# Reviewing a nanobody against a polyhydroxyalkanoic acid system protein

The nanobody covers a mostly hydrophobic patch on the polyhydroxyalkanoic acid system protein of a Chitinophagaceae bacterium. A helical stretch presents leucine, alanine, methionine and phenylalanine, a nearby loop and strand add further methionines, and a lysine offers a positive charge.

Target sequence: MPNIEMSIPHSIGQEEALTRIKKLIGNVQTKFAGQVKDVQEEWNGNEGAFSFSVMGMAISGKLTVNNSEVALDGKLPLAASMFQGKIKELIADEAKKVLS

Starting nanobody: QVQLQESGGGLVQAGGSLRLSCAASGRIRSIKVAGWFRQAPGKEREFVAAILWSSGDTNYADSVKGRFTISRDNAKNTVYLQMNSLKPEDTAVYYCAAIIRDIDGDRGLYWGQGTQVTVSS

The two are predicted to dock like this:
């Protein structure tokens, strides 16, 4: 199954990064209204599970907020891999904005 | 340049069948993955079916499983959608999409212009 694996470096420490990432994820449905639907997230400490849909395609994964990076491992159905490059670019752009 | 052109849409009664074709043309080195999406009036475009070009592996939306079949003809750079047991809720503009590597080695997502499928009761 195709997947997205990313690491976004940061230097703001785990606690601050976690706060900012939770805020970013909480705002995703509003910021990208009409593009993503059914955004869900569940957190266990510094690990989060997320899911959403784009054009009826379910995407899911987990992220881990560490002291110097945020790691992401996402699973994509075959059709969503058509958009893998754009998905990675969007994630990197948004994460870099909040973690800088 | 690379272009995708759909054909085979039209008006059909519920329970009927249609076969859509999408021919890729232009400066193509390889097709990586191709698929079909549809957009009904007042709704967002949604996934229908996809096929990985190298392996033939397929993936379908739940709403069409068992009724629709995606296939490809590598020699013709063409992807097909066989639609059986059509329902009025299948009415939509159907779009072909593909990830294609062109002759220059650049890889991109291409969309067709769409073909109307109308299923009457």
């Amino acid at each position: 199954m195709p997947n997205i694996e990313m690491s976004i470096p940061h230097s703001i420490g785990q606690e601050e990064a976690l706060t900012r990432i939770k805020k970013l994820i909480g705002n995703v449905q509003t910021k990208f209204a009409g593009q993503v639907k059914d955004v869900q997230e569940e957190w266990n400490g510094n690990e989060g599970a997320f899911s959403f849909s784009v054009m009826g395609m379910a995407i899911s994964g987990k992220l881990t907020v560490n002291n110097s990076e945020v790691a992401l491992d996402g699973k994509l159905p075959l059709a969503a891999s058509m958009f893998q490059g754009k998905i990675k670019e969007l994630i990197a752009d948004e994460a870099k904005k909040v973690l800088s | 340049q690379v272009q995708l052109q759909e054909s085979g849409g039209g008006l059909v009664q519920a329970g009927g069948s249609l076969r859509l074709s999408c021919a890729a043309s232009g400066r193509i080195r390889s097709i990586k993955v191709a698929g079909w999406f549809r957009q009904a009036p007042g709704k967002e475009r949604e996934f229908v079916a996809a096929i990985l070009w190298s392996s033939g592996d397929t993936n379908y939306a739940d709403s069409v499983k068992g009724r629709f079949t995606i296939s490809r003809d590598n020699a013709k750079n063409t992807v097909y959608l066989q639609m059986n047991s059509l329902k009025p809720e299948d009415t939509a503009v159907y779009y072909c999409a593909a990830i294609i590597r062109d002759i220059d080695g650049d890889r991109g997502l291409y969309w067709g212009q769409g073909t109307q499928v109308t299923v009457s009761s």

The binder's CDRs meet the helical target residues Leu78, Ala79, Met82 and Phe83. Its framework adds aromatic contacts and extends the interface to target Met55, Met57 and Lys37. Numbering runs sequentially along each chain and follows no antibody scheme.

All structures here are computed, and every statement about binding comes from assessing those models, not from measurement. Each trial changes the parent, meaning the best design up to that point.

## 1. Ala50Asp and Ala97Pro

Binder Ala50 in CDR2, which rests against target Leu78 and Ala79, becomes aspartate, while Ala97 in CDR3, which grazes target Met82, becomes proline. The pair is predicted to weaken binding greatly and is dropped. No reliable binding arrangement emerges. A buried charge or a proline-distorted strand could be responsible, but the effects cannot be separated.

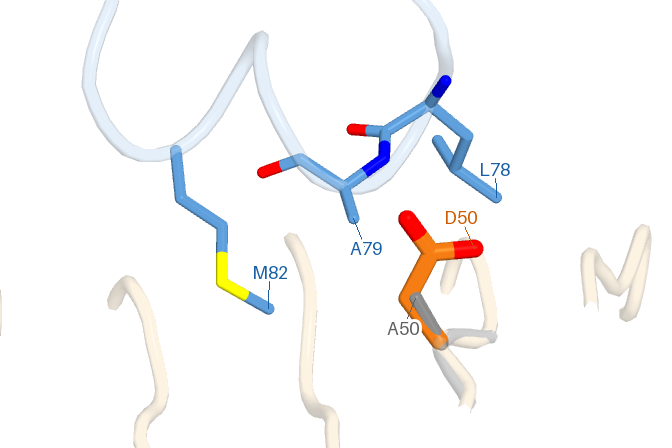
Ala50Asp is overlaid on the parent's pose near target Leu78, Ala79 and Met82, with the old side chain gray, the new one orange and target residues blue. Each close-up shows one of several predicted models, with close polar atoms joined by dashes; the text follows the consensus of the predictions, so the two can differ.

## 2. Ala50Val

Binder Ala50, against target Leu78 and Ala79, now becomes valine. Predicted binding is essentially unchanged, so the parent stays. Val50 keeps both contacts, while binder Val33 loses its contact with target Leu78. The extra bulk may simply redistribute the packing around that leucine.

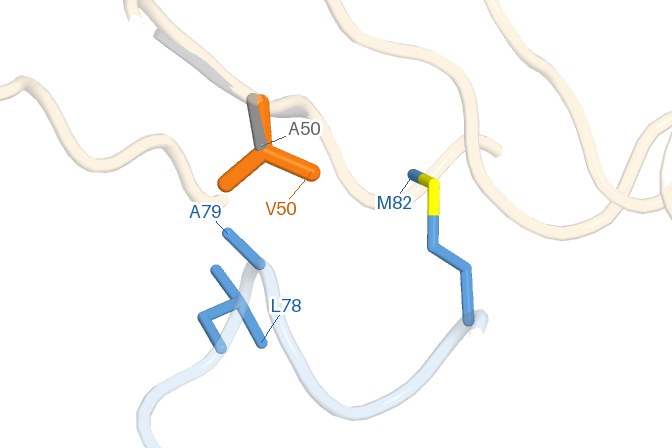
Ala50Val is shown with target Leu78, Ala79 and Met82.

## 3. Leu52Trp

Tryptophan replaces binder Leu52, a CDR2 residue lying against target Leu78. The result is a predicted loss, and leucine is retained. The variant cannot be placed confidently on the target; the broad, rigid indole may not fit where leucine does.

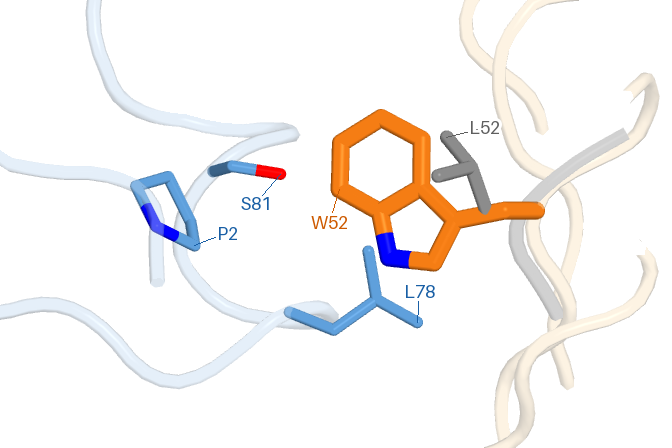
Leu52Trp is laid onto the parent's pose beside target Pro2, Leu78 and Ser81.

## 4. Thr58Ser and Asn59Tyr

In the binder's CDR2, Thr58 becomes serine and Asn59 becomes tyrosine. The threonine only brushes target Leu78, whereas the asparagine sits against it. This variant is expected to be a much weaker binder and is set aside. Its contacts are uncertain. Crowding by tyrosine is plausible, though the serine may also contribute.

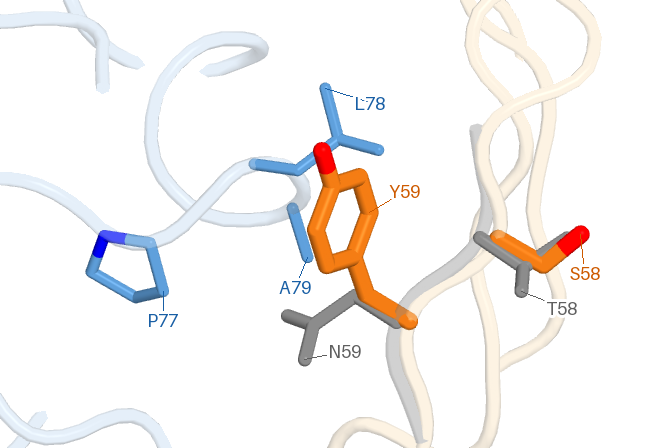
Thr58Ser and Asn59Tyr are superimposed on the parent's pose near target Pro77, Leu78 and Ala79.

## 5. Gly35Met

Binder Gly35 in CDR1, in marginal contact with target Met82, becomes methionine. A large predicted loss follows, and glycine stays. The model offers no dependable placement, but the absence of a side chain here may leave room that target Met82 needs.

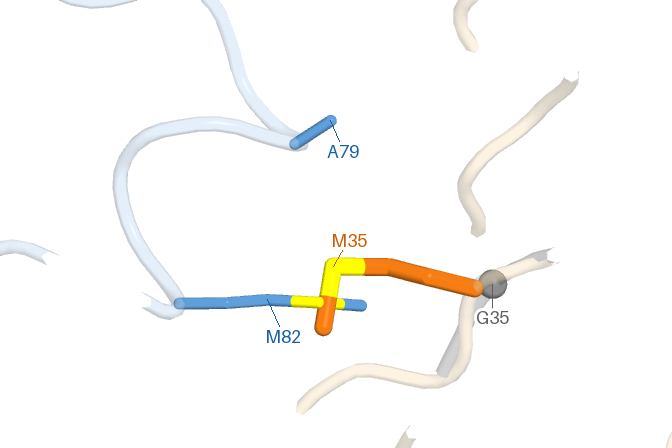
Gly35Met is overlaid on the parent's pose with target Ala79 and Met82.

## 6. Ala34Gln

Glutamine replaces binder Ala34, a CDR1 residue that scarcely reaches target Met82. The change is predicted to impair binding and is not kept. No trustworthy contacts are available to explain it. This position usually faces a nanobody's core, so a longer polar side chain might disturb the support for CDR1.

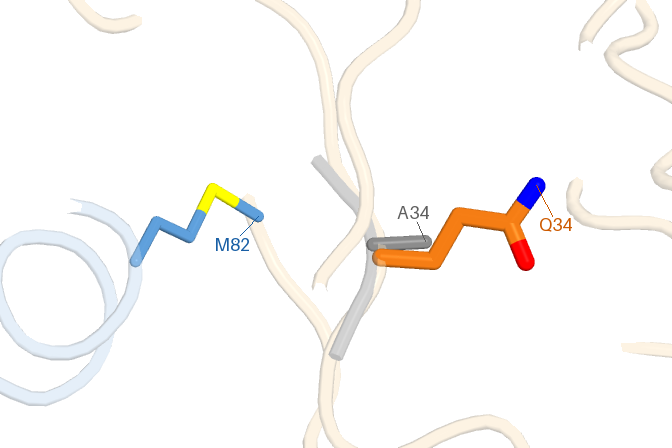
Ala34Gln appears beside target Met82.

## 7. Val33Ala and Gly35Ser

In CDR1, binder Val33 shrinks to alanine and Gly35 grows to serine. The valine contacts target Leu78 and Met82, and the glycine skims Met82. Together the changes are predicted to weaken binding sharply, leaving the parent in place. The binding geometry is unresolved. Lost hydrophobic packing, a hydroxyl crowding the methionine, or both could account for the result.

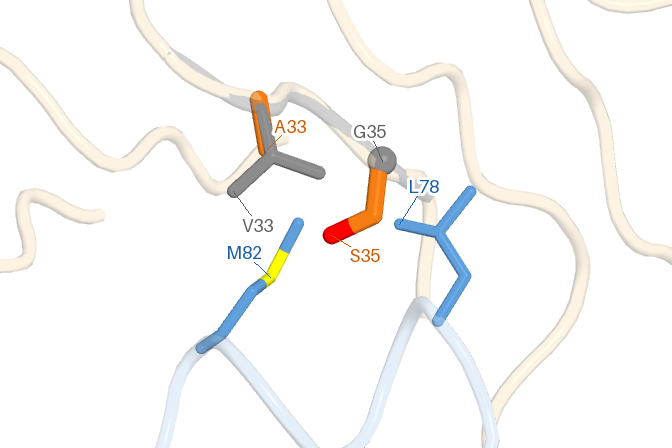
Val33Ala and Gly35Ser are laid onto the parent's pose near target Leu78 and Met82.

## 8. Leu109Pro

Binder Leu109 in CDR3, which leans on target Phe83, becomes proline. This is predicted to strengthen binding, and the variant becomes the parent. Pro109 contacts the same phenylalanine, so the contacts alone do not explain the gain. Its compact ring may suit the aromatic surface or steady the CDR3 backbone.

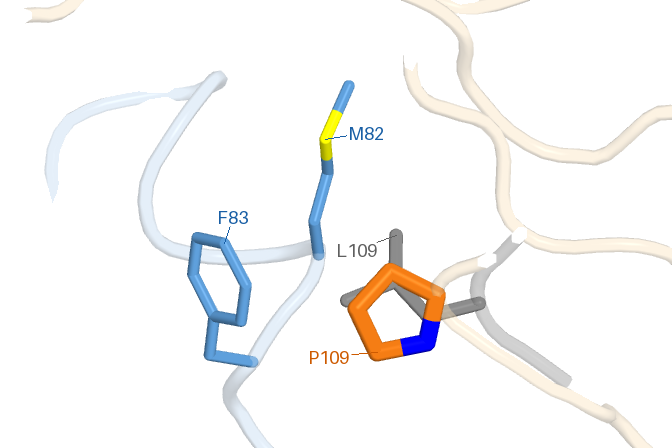
Leu109Pro is shown with target Met82 and Phe83.

## 9. Thr58Asn

Asparagine replaces binder Thr58, at the fringe of target Leu78. Binding is expected to stay about the same, and threonine is kept. Asn58 remains peripheral, while binder Asn59 loses its contact with that leucine. Neither the threonine nor that neighboring contact appears essential.

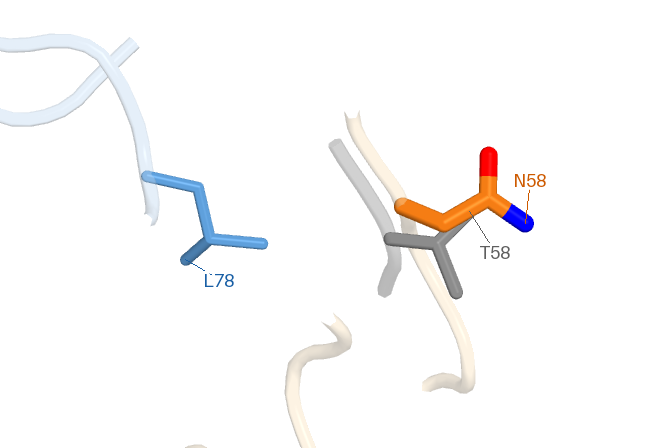
Thr58Asn appears next to target Leu78.

## 10. Val33Ile

Binder Val33, which in the current parent sits against target Met82 alone, becomes isoleucine. The change brings a predicted gain and is carried forward with Pro109. Ile33 reaches both target Leu78 and Met82, suggesting that its extra carbon helps fill the space between these nonpolar side chains.

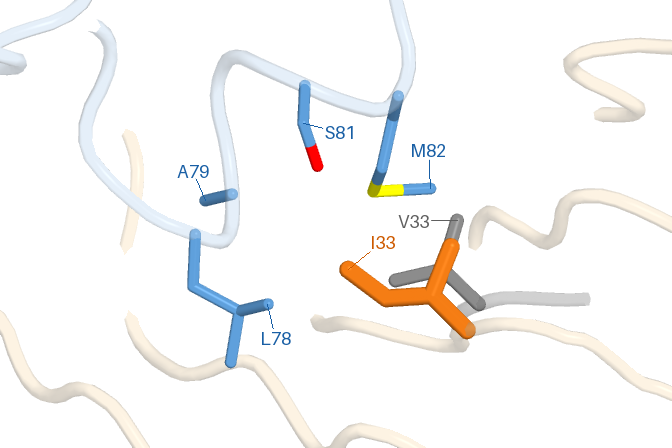
Val33Ile is shown among target Leu78, Ala79, Ser81 and Met82.

## 11. Ile33Arg

Arginine replaces binder Ile33, which spans target Leu78 and Met82. The variant is expected to be a weaker binder, so isoleucine stays. Arg33 hydrogen-bonds to target Ser81 and lies along Ser81 and Met82, but gives up Leu78. The new bond probably fails to repay the lost packing and the cost of bringing a charge to a hydrophobic patch.

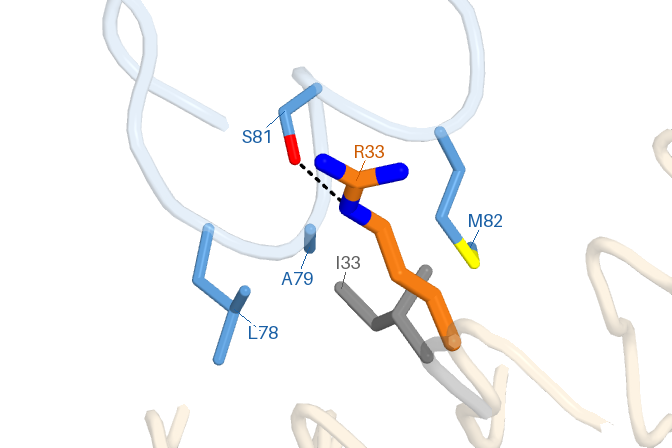
Ile33Arg is drawn with target Leu78, Ala79, Ser81 and Met82.

## 12. Ile33Met

Binder Ile33, between target Leu78 and Met82, next becomes methionine. There is no clear predicted gain or loss, and the parent stands. Met33 preserves both contacts, which suggests that suitable reach and nonpolar character matter more here than branching.

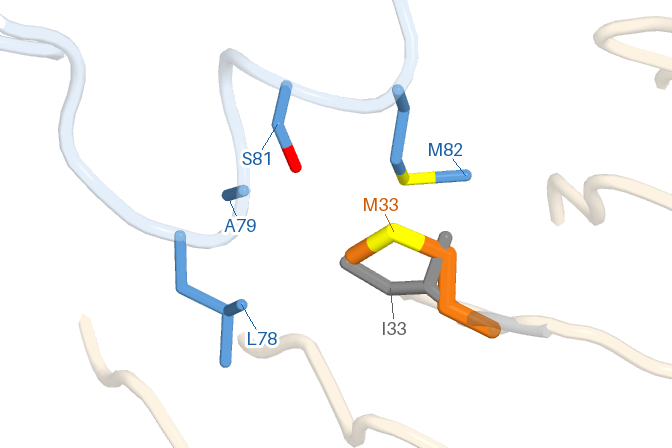
Ile33Met appears with target Leu78, Ala79, Ser81 and Met82.

## 13. Ala50Val and Ala97Val

Binder Ala50 and Ala97 both become valine. In this parent, the first contacts target Ala79 and the second only grazes target Met82. The pair is predicted to improve binding, and both changes join the parent.

Val50 meets target Leu78 as well as Ala79, and Val97 settles against target Met82, while binder Asn59 loses its Leu78 contact. Fuller hydrophobic packing is the likely benefit. The neutral result for Ala50Val in trial 2 hints at a role for Val97, but that parent was different, so neither change can take sole credit.

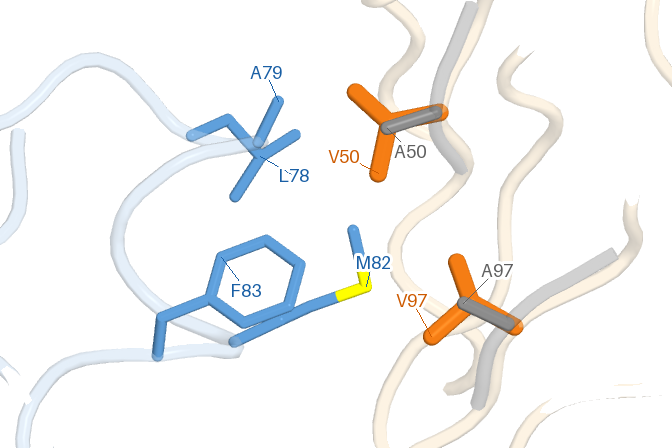
Ala50Val and Ala97Val are shown with target Leu78, Ala79, Met82 and Phe83.

## 14. Asp57Tyr

Tyrosine replaces binder Asp57, a CDR2 residue just within reach of target Leu78. Predicted binding holds roughly level, and the change is not adopted. Tyr57 does rest against the leucine, but an added contact at the rim may bury too little surface to matter.

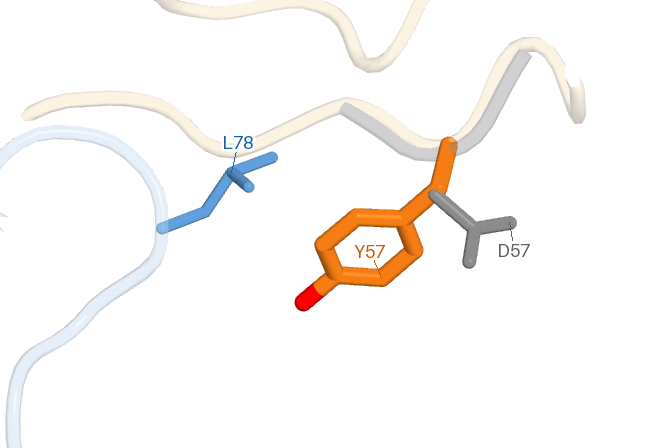
Asp57Tyr is drawn beside target Leu78.

## 15. Asp57Asn

Binder Asp57, with its glancing contact to target Leu78, becomes asparagine. The variant is expected to bind about as well as the parent, which is retained. Asn57 is just as marginal, so the negative charge seems to matter little here.

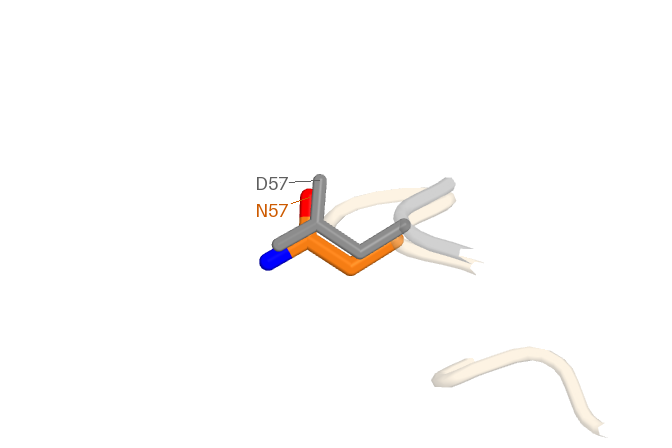
Asp57Asn is shown with no target residue close enough to draw.

## 16. Ile33Phe and Ile99Phe

Phenylalanine replaces both binder Ile33, which contacts target Leu78 and Met82, and Ile99 in CDR3, which also contacts Met82. The predicted loss is large, and both isoleucines stay. No convincing complex is obtained. The rings may overcrowd the space around the methionine, although either change alone could be responsible.

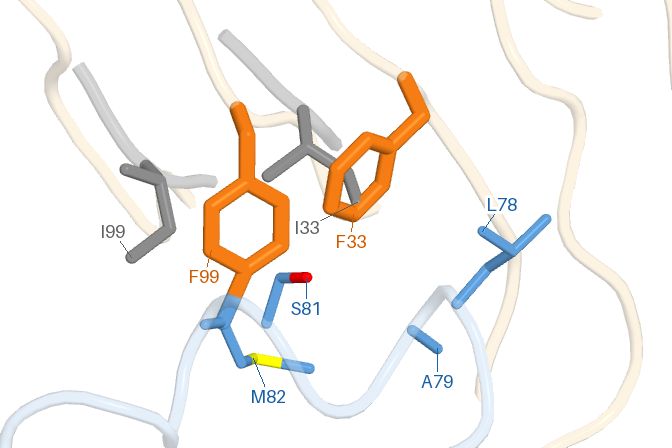
Ile33Phe and Ile99Phe appear with target Leu78, Ala79, Ser81 and Met82.

## 17. Asp57Ser

Serine takes the place of binder Asp57 on the outskirts of target Leu78. The change is predicted to be neutral for binding, and aspartate remains. Ser57 makes only slight contact. Similar outcomes with tyrosine, asparagine and serine point to a tolerant, probably solvent-exposed position.

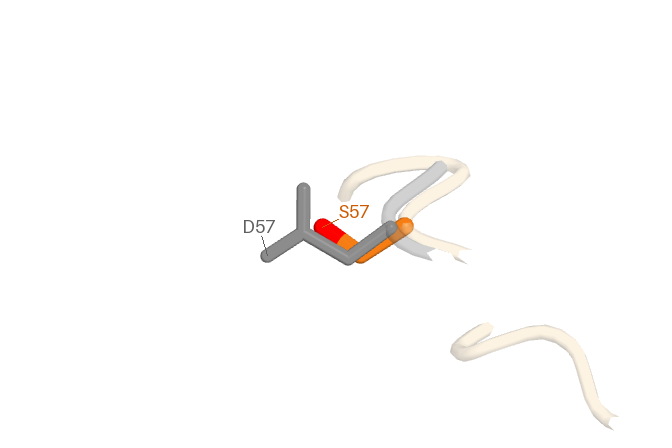
Asp57Ser is shown without target residues, as none lies near enough.

## 18. Pro109Trp

Binder Pro109, set against target Phe83, becomes tryptophan. This is predicted to impair binding severely, so proline is kept. The variant's position on the target is uncertain. With proline favored over leucine and tryptophan strongly disfavored, the site seems to reward compactness or backbone restraint more than hydrophobic bulk.

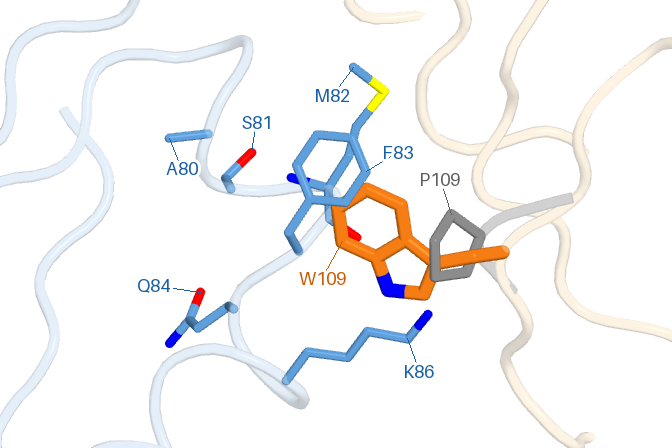
Pro109Trp is overlaid on the parent's pose near target residues including Met82, Phe83, Gln84 and Lys86.

## The resulting design

The best design overall carries Val33Ile, Ala50Val, Ala97Val and Leu109Pro. It is expected to be a much stronger binder than the starting nanobody, though confidence in its modelled interface is moderate.

Final sequence: QVQLQESGGGLVQAGGSLRLSCAASGRIRSIKIAGWFRQAPGKEREFVAVILWSSGDTNYADSVKGRFTISRDNAKNTVYLQMNSLKPEDTAVYYCVAIIRDIDGDRGPYWGQGTQVTVSS

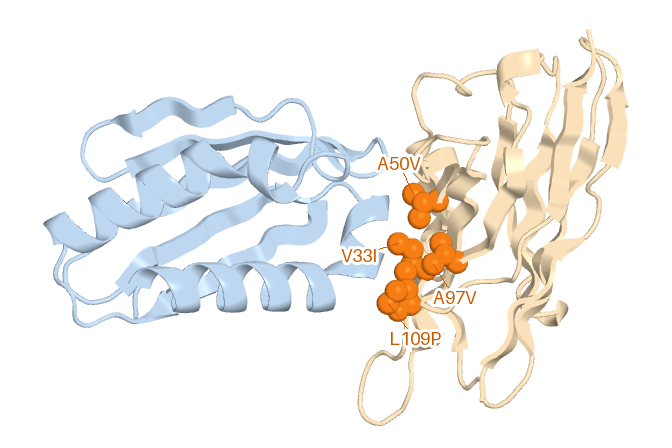
The whole final complex shows the target in pale blue and the binder in pale orange, with side chains that differ from the start as orange spheres.

## What this target wants from a binder

The predictions favor closely fitted, medium-sized nonpolar side chains around target Leu78, Ala79, Met82 and Phe83. On the binder, that means isoleucine or methionine at 33 to span Leu78 and Met82, valines together at 50 and 97, and proline at 109 against Phe83. Binder Ile99 adds to the packing around Met82.

The modelled interface also rests on the binder's framework, where no alternatives are tested. Phe37 contacts target Met55, Met57, Met82 and Phe83, and Trp111 meets target Phe83. Phe47 lies against target Met57 and Ala79 and forms a backbone hydrogen bond with target Met55, while Glu44 makes a salt bridge with target Lys37.

The predictions favor keeping binder Ala34 and Gly35 small, and avoiding arginine at 33 and tryptophan at 52 or 109. They also disfavor Asp50 with Pro97, Ser58 with Tyr59, Ala33 with Ser35, and Phe33 with Phe99, each judged only as a pair. Binder position 57 accepts varied side chains with no predicted gain, so modest adjustments to the hydrophobic center look more promising than additions at the rim.